Engineer: Our target is HicA, the toxin of a Clostridia toxin-antitoxin system: MGYTFTWDDIEKICRKLGMKKQGKTAVWKGVGPDGIKRTCVIHAKHKGNIGSGLAQKIATRELGFSSVEEMYNFLKAI

The starting antibody Fv is: VH: QVQLQQSGAELVKPGASVKLSCKASGYILDSRPFYWVKQRPGQGLEWIGEIRPKDGKTNFNEKFKSKATLTVDKSSSTAYMQLSSLTSEDSAVYYCTRYADYAYWGQGTLVTVSA VL: DIQMTQSPASLSVSVGETVTITCRASENIDNFVAWYQQKQGKSPQLLVYADDILADGVPSRFSGSGSGTQYSLKINSLQSEDFGSYYCQHLYKTPRTFGGGTKLEIK

Co-folded model of the target and the binder:
Amino acid sequence: MGYTFTWDDIEKICRKLGMKKQGKTAVWKGVGPDGIKRTCVIHAKHKGNIGSGLAQKIATRELGFSSVEEMYNFLKAI
Amino acid sequence: QVQLQQSGAELVKPGASVKLSCKASGYILDSRPFYWVKQRPGQGLEWIGEIRPKDGKTNFNEKFKSKATLTVDKSSSTAYMQLSSLTSEDSAVYYCTRYADYAYWGQGTLVTVSA
Amino acid sequence: DIQMTQSPASLSVSVGETVTITCRASENIDNFVAWYQQKQGKSPQLLVYADDILADGVPSRFSGSGSGTQYSLKINSLQSEDFGSYYCQHLYKTPRTFGGGTKLEIK
Repeated sequence: MGYTFTWDDIEKICRKLGMKKQGKTAVWKGVGPDGIKRTCVIHAKHKGNIGSGLAQKIATRELGFSSVEEMYNFLKAI
Repeated sequence: QVQLQQSGAELVKPGASVKLSCKASGYILDSRPFYWVKQRPGQGLEWIGEIRPKDGKTNFNEKFKSKATLTVDKSSSTAYMQLSSLTSEDSAVYYCTRYADYAYWGQGTLVTVSA
Repeated sequence: DIQMTQSPASLSVSVGETVTITCRASENIDNFVAWYQQKQGKSPQLLVYADDILADGVPSRFSGSGSGTQYSLKINSLQSEDFGSYYCQHLYKTPRTFGGGTKLEIK
């Protein structure tokens, strides 16, 4: 009953933000939507939807969106 | 889709203050800062400062820290910059813009400081 | 504060030529670089961000590259609409300073 994301969605978001994958690791670094340097870990081999708690952490703690809703709207604007 | 509409040209006297506005229309992200940029005639771009709409946090180029005051009204999606103690050196076009990955620039506001 | 030294300050070239504009940062900026185009009398427009990502709608003849302190904007097969001024900007930290600009003129 909320916003849903796949890891492919998170990767699209990170690419649009201009974040860069660090070598062959799962780590992405760049500037978040709030202008602060951010790090996000993307588990690209996992399929299916990301759990709502993890999506919240990715959106607000890792990437710097104000909310999961803001991240969803950003994705849909891509 | 996102547009930044800036307030109209200003003709002001030295020593006065002016308050410029920048209204965002279309999709608004709470996280995205507004940036302000100065350009004197025939000169390059100078970054003045930024404000985050979510919490009003600001960062300035030290050159402008005592000159400019930044505010934002989230309900109207409008950012403001007040320039104080105006001199002829403040005569310029002032742009508002948003963060680079969706960077849209306002049309600019010409400020002319004339005795 | 990080200084951005942009060169050349001006360049006179013909349509169809290839142009490279460079920016040197006074310290490492980890590819946090944007490039802008400004036509006379108009607002700047984003060309490239995060060093090498083209903004939406920007022709593929534009490209950005670099690392560390050295960054470049390249324009292949220059078109008449490409004349104007170009600026780099770092977004590594505040203040987010611009380079001094490059005026690109028709030879």

Where does it sit?

Analyst: It covers HicA's strand residues G30, V31, G35 and K37, helical K16, E70 and F74, and loop residues including G18, K20 and D34. Numbering is sequential along each chain, with antibody residues marked VH or VL. All structures and outcomes here are computed predictions, untested by experiment.

Engineer: VL L91 only grazes target V31. True or false: L to Y at position 91 would favor binding.

Analyst: True, as predicted, and this design becomes the incumbent. The tyrosine packs against target V31, while VH R52 loses its salt bridge to target D34. Tyrosine may fit better than leucine, though the closer contact need not be the cause.

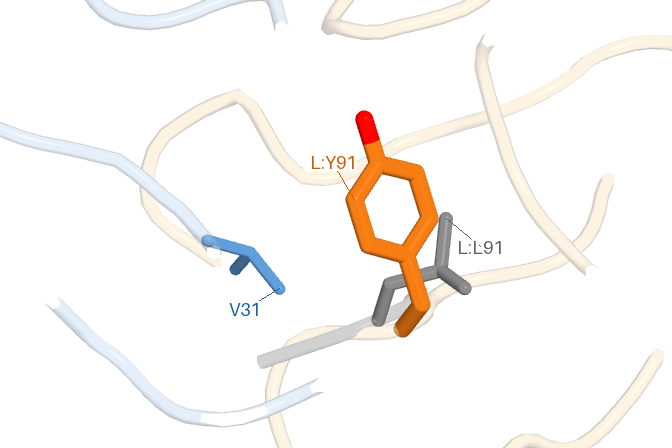
VL L to Y at position 91 beside target V31, with the old side chain gray, the new one orange and target residues blue. Only one of the repeated predictions is pictured each time, with dashes for its possible hydrogen bonds; only those that persist from model to model count as bonds in the text.

Engineer: Take D to T at VH position 30 with Y to N at VL position 49. The aspartate's backbone hydrogen-bonds to target E70; the tyrosine, a framework residue, bonds to target K16's backbone and lies against G18. Would this improve on the incumbent?

Analyst: No, a predicted setback. VH T30 keeps the backbone bond, but VL N49 has no stable contact, and VL Y92 loses its bond to target K37. Asparagine may be too short, though neither substitution is isolated.

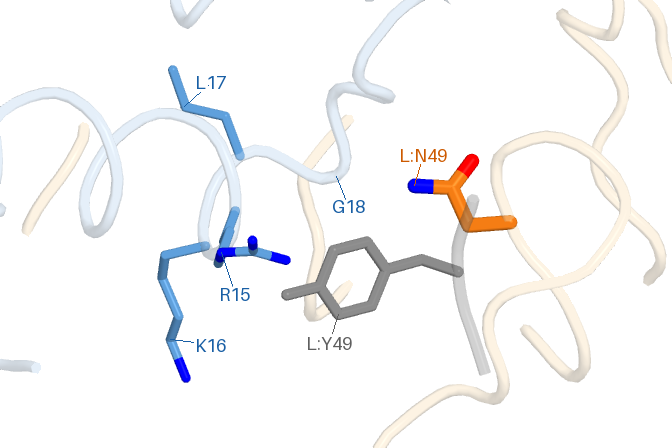
VL Y to N at position 49, with target R15, K16, L17 and G18.

Engineer: Does Y to K at VL position 49 alone, replacing that same ring beside target K16 and G18, raise, lower or preserve binding?

Analyst: It lowers predicted binding. Lysine still bonds to target K16's backbone but loses the G18 contact, suggesting that the ring offers something beyond a hydrogen bond.

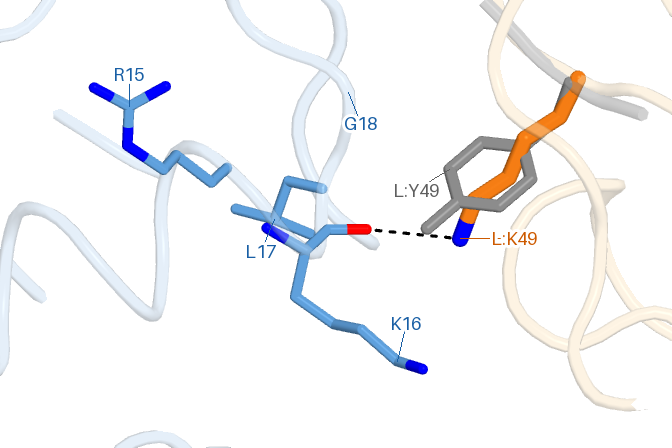
VL Y to K at position 49, with target R15 through G18.

Engineer: Consider Y to D at VL position 49 with Y to L at VL position 92. The first tyrosine meets target K16 and G18; the second rests against target K37 and bonds to it through its own backbone. Does the pair favor or disfavor binding?

Analyst: It strongly disfavors modelled binding. No reliable pose emerges, so contacts cannot explain the result.

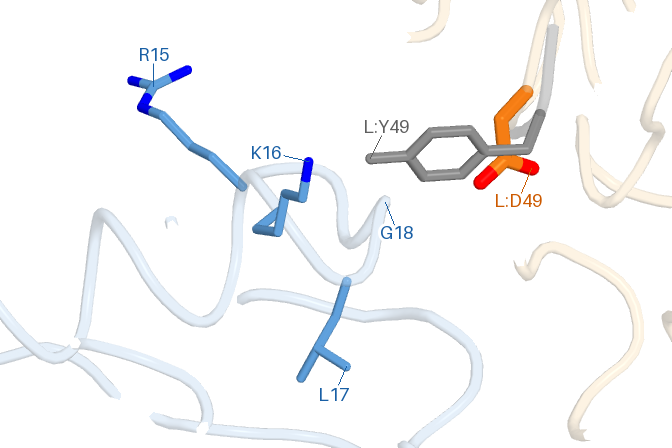
VL Y to D at position 49, overlaid on the earlier design's pose, with target R15 through G18.

Engineer: In the incumbent, VH R32 leans on target P33. True or false: R to S at position 32 would favor binding.

Analyst: True in the predictions, and the serine is carried forward. It only brushes target P33, so added contact is not the explanation. This CDR-H1 position may accommodate a short side chain more easily.

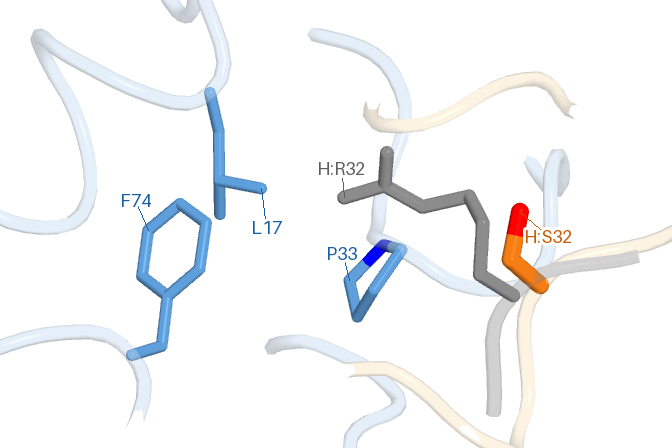
VH R to S at position 32, with target L17, P33 and F74.

Engineer: Would Y to F at VH position 102 with F to Y at VL position 32 be an improvement? VH Y102 currently has no lasting contact, while VL F32 covers target G30, V31 and K37.

Analyst: No, it is computed to be a lateral change, and the incumbent stays. Both new rings behave like the old ones, as conservative substitutions often do. Elsewhere, VH S31 gains contacts with target P33 and S66, while VL R96 loses its bond to target G35.

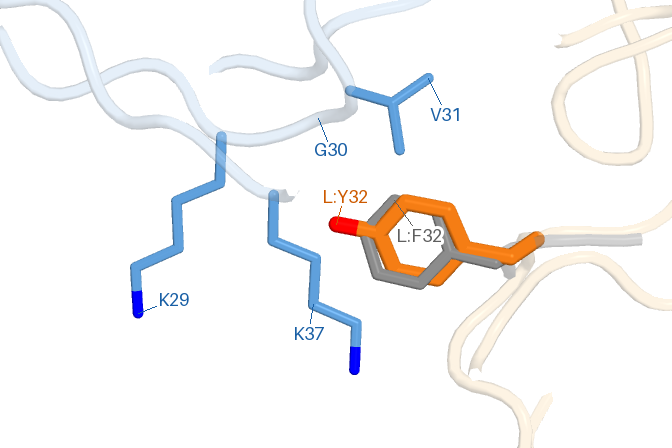
VL F to Y at position 32, with target K29, G30, V31 and K37.

Engineer: Neither VH D101 nor VL N31 steadily touches HicA. What do D to P at VH position 101 and N to H at VL position 31 do to binding?

Analyst: They raise predicted binding, and both join the incumbent. The proline, in CDR-H3, nestles against target K16 and F74, while the histidine stays unengaged. A nonpolar ring plausibly suits that patch better than a carboxylate, but the credit belongs to the pair.

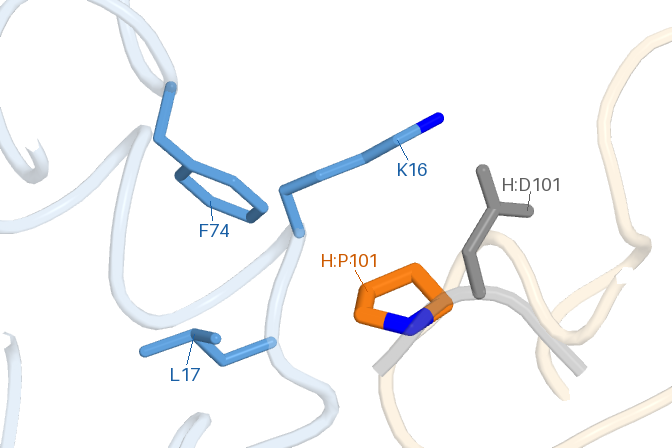
VH D to P at position 101, with target K16, L17 and F74.

Engineer: Comment on D to Y at VH position 30 with P to R at VH position 33. The aspartate's backbone bonds to target E70, and the proline rests on target D34.

Analyst: Together they heavily disfavor predicted binding. The bond to target E70 survives, the arginine bonds to target D34's backbone, and VH Y27 gains contacts with target N73 and F74. Those gains leave the drop unexplained; perhaps the loop needs proline's rigidity.

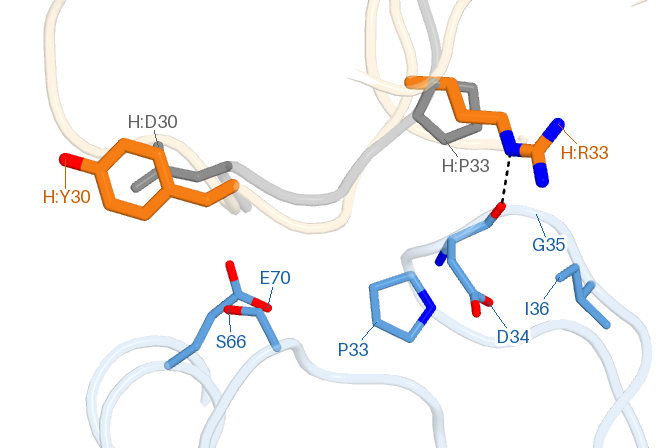
VH P to R at position 33 and D to Y at position 30, with target P33 through I36, S66 and E70.

Engineer: True or false: D to H alone at VH position 30, where the backbone meets target E70, would favor binding.

Analyst: False; expected binding is about the same, so aspartate stays. Histidine keeps the bond, which is reasonable for an interaction made by the main chain.

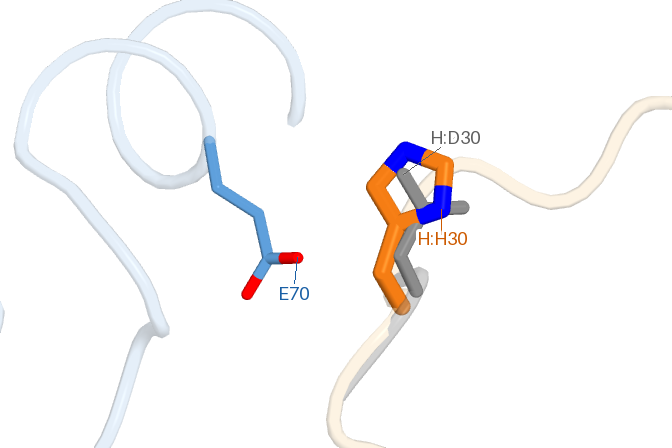
VH D to H at position 30, with target E70.

Engineer: VH Y102 now lies against target K16 and F74, and VL Y92 still packs against and bonds to target K37. Would Y to W at VH position 102 with Y to R at VL position 92 beat the incumbent?

Analyst: No, the prediction is a setback. Tryptophan keeps target F74 but trades K16 for A77, and arginine puts positive charge beside target K37. VH S31 gains target F65 and S66, while VH L29 loses target P33. Charge repulsion is a plausible cause, though the tryptophan may contribute.

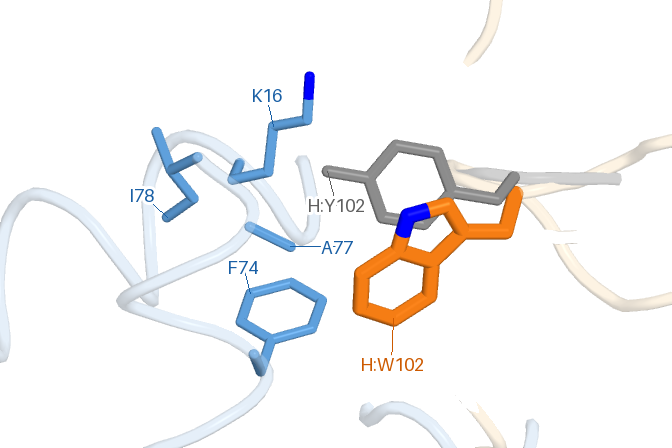
VH Y to W at position 102, with target K16, F74, A77 and I78.

Engineer: VH Y99 and VH A100 make no consistent contact in the incumbent. Do Y to F at position 99 and A to Q at position 100 raise, lower or preserve binding?

Analyst: They raise computed binding, and both are kept. Phenylalanine settles against target V31 and G35, glutamine hydrogen-bonds to target L17's backbone, and VH S31 gains contact with target F65. Nonpolar packing and the amide's longer reach could each help; their shares are unknown.

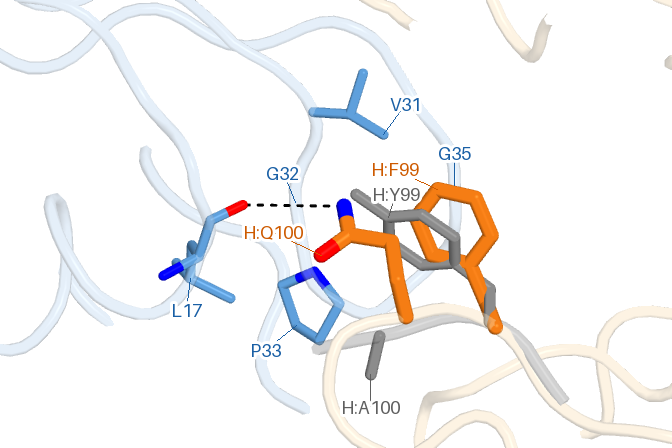
VH Y to F at position 99 and A to Q at position 100, with target L17, V31, G32, P33 and G35.

Engineer: VH S32 just skims target P33. Does S to M at position 32 favor or disfavor binding?

Analyst: It disfavors predicted binding, although methionine packs against target P33, as arginine does. Both long side chains fare worse than serine, suggesting that bulk here costs more than the contact returns.

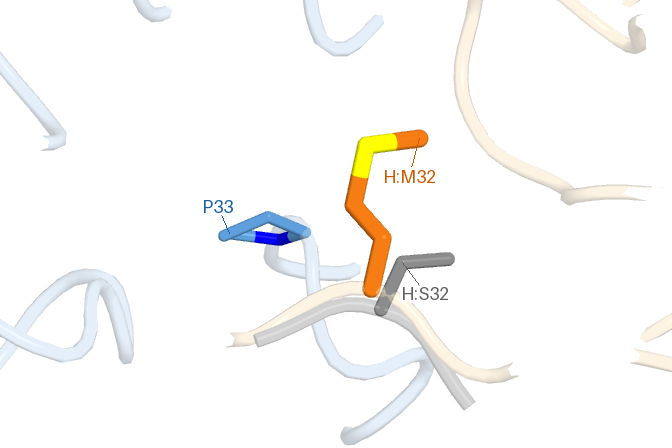
VH S to M at position 32, with target P33.

Engineer: VL Y49 bonds to target K16's backbone. VL A50 touches target G18, and its backbone bonds to target K20. True or false: Y to D at position 49 with A to N at position 50 would favor binding.

Analyst: False; predicted binding falls sharply. Asparagine bonds to target G18 and K20, but aspartate loses the K16 bond and hardly reaches G18. VH F99 exchanges target V31 and G35 for L17, and VH P101 loses target K16. Removing the tyrosine may unsettle CDR-H3 too, though the asparagine could share the blame.

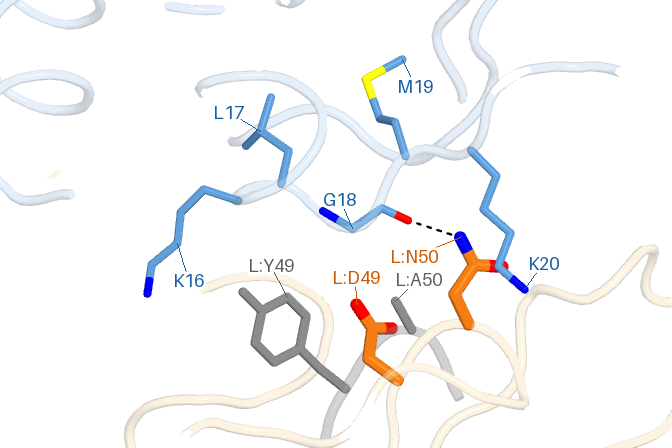
VL A to N at position 50 and Y to D at position 49, with target K16 through K20.

Engineer: VL Y91 sits against target V31. Would Y to V at position 91 improve our design?

Analyst: No, it is a predicted lateral change, so tyrosine stays. Valine scarcely touches target V31, but VH S31 gains a bond to target S66 and VL R96 packs against target G35. These may compensate, or close packing here may matter little.

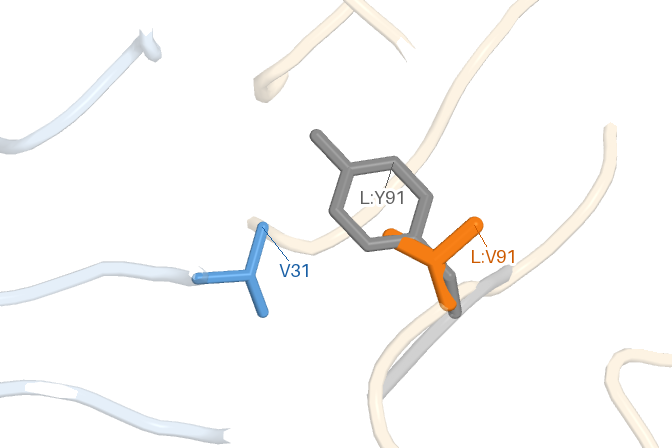
VL Y to V at position 91, with target V31.

Engineer: VL F32 spans target G30, V31 and K37, and VL I53 touches target G18. How does binding respond to F to S at position 32 with I to T at position 53?

Analyst: Modelled binding is roughly preserved, and the incumbent stands. Serine merely grazes target V31, threonine grazes target K20, and VL Y92 loses its bond to target K37. New contacts may offset this: VH S31 with target S66, VH F99 with target P33, and VL R96 with target G35.

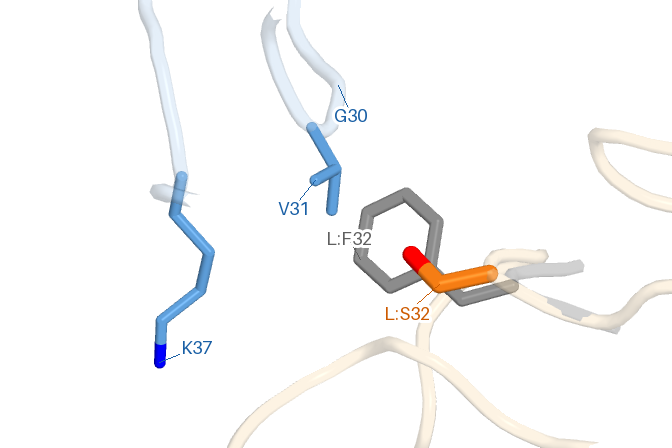
VL F to S at position 32, with target G30, V31 and K37.

Engineer: Which design comes out best?

Analyst: The incumbent, carrying VH S32, F99, Q100 and P101 with VL H31 and Y91. It is predicted to bind far better than the start, with a confidently modelled interface: VH: QVQLQQSGAELVKPGASVKLSCKASGYILDSSPFYWVKQRPGQGLEWIGEIRPKDGKTNFNEKFKSKATLTVDKSSSTAYMQLSSLTSEDSAVYYCTRFQPYAYWGQGTLVTVSA VL: DIQMTQSPASLSVSVGETVTITCRASENIDHFVAWYQQKQGKSPQLLVYADDILADGVPSRFSGSGSGTQYSLKINSLQSEDFGSYYCQHYYKTPRTFGGGTKLEIK

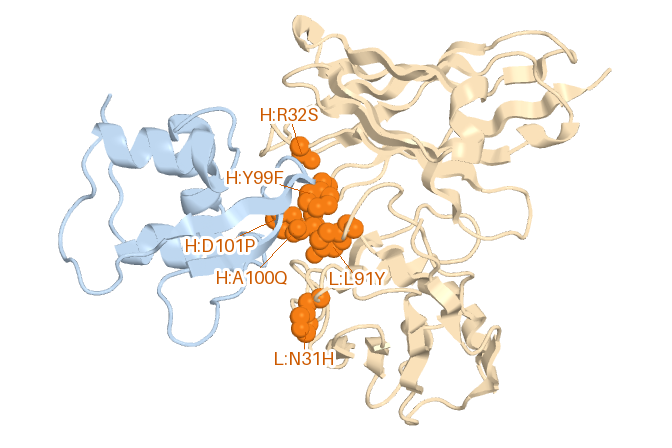
The final complex, with HicA pale blue, the antibody pale orange and side chains that differ from the start as orange spheres.

Engineer: What does HicA want from a binder?

Analyst: The predictions favor nonpolar rings in CDR-H3, with VH F99 against target V31 and G35 and VH P101 against target K16 and F74, plus an amide at VH position 100 reaching target L17's backbone. The evidence for each comes from paired substitutions. They also favor a small residue at VH position 32 and tyrosine at VL position 49, since every design replacing that tyrosine fares worse.

Around these, VH L29 packs against target F65 and F74, the CDR-H1 backbone bonds to target E70, and acidic VL D52 and D56 pair with target K20 and K16. VH position 30 and VL positions 32, 53 and 91 tolerate some variation. The predictions argue against long side chains at VH position 32 and, less certainly, against replacing VH P33 or VL Y92, particularly with arginine.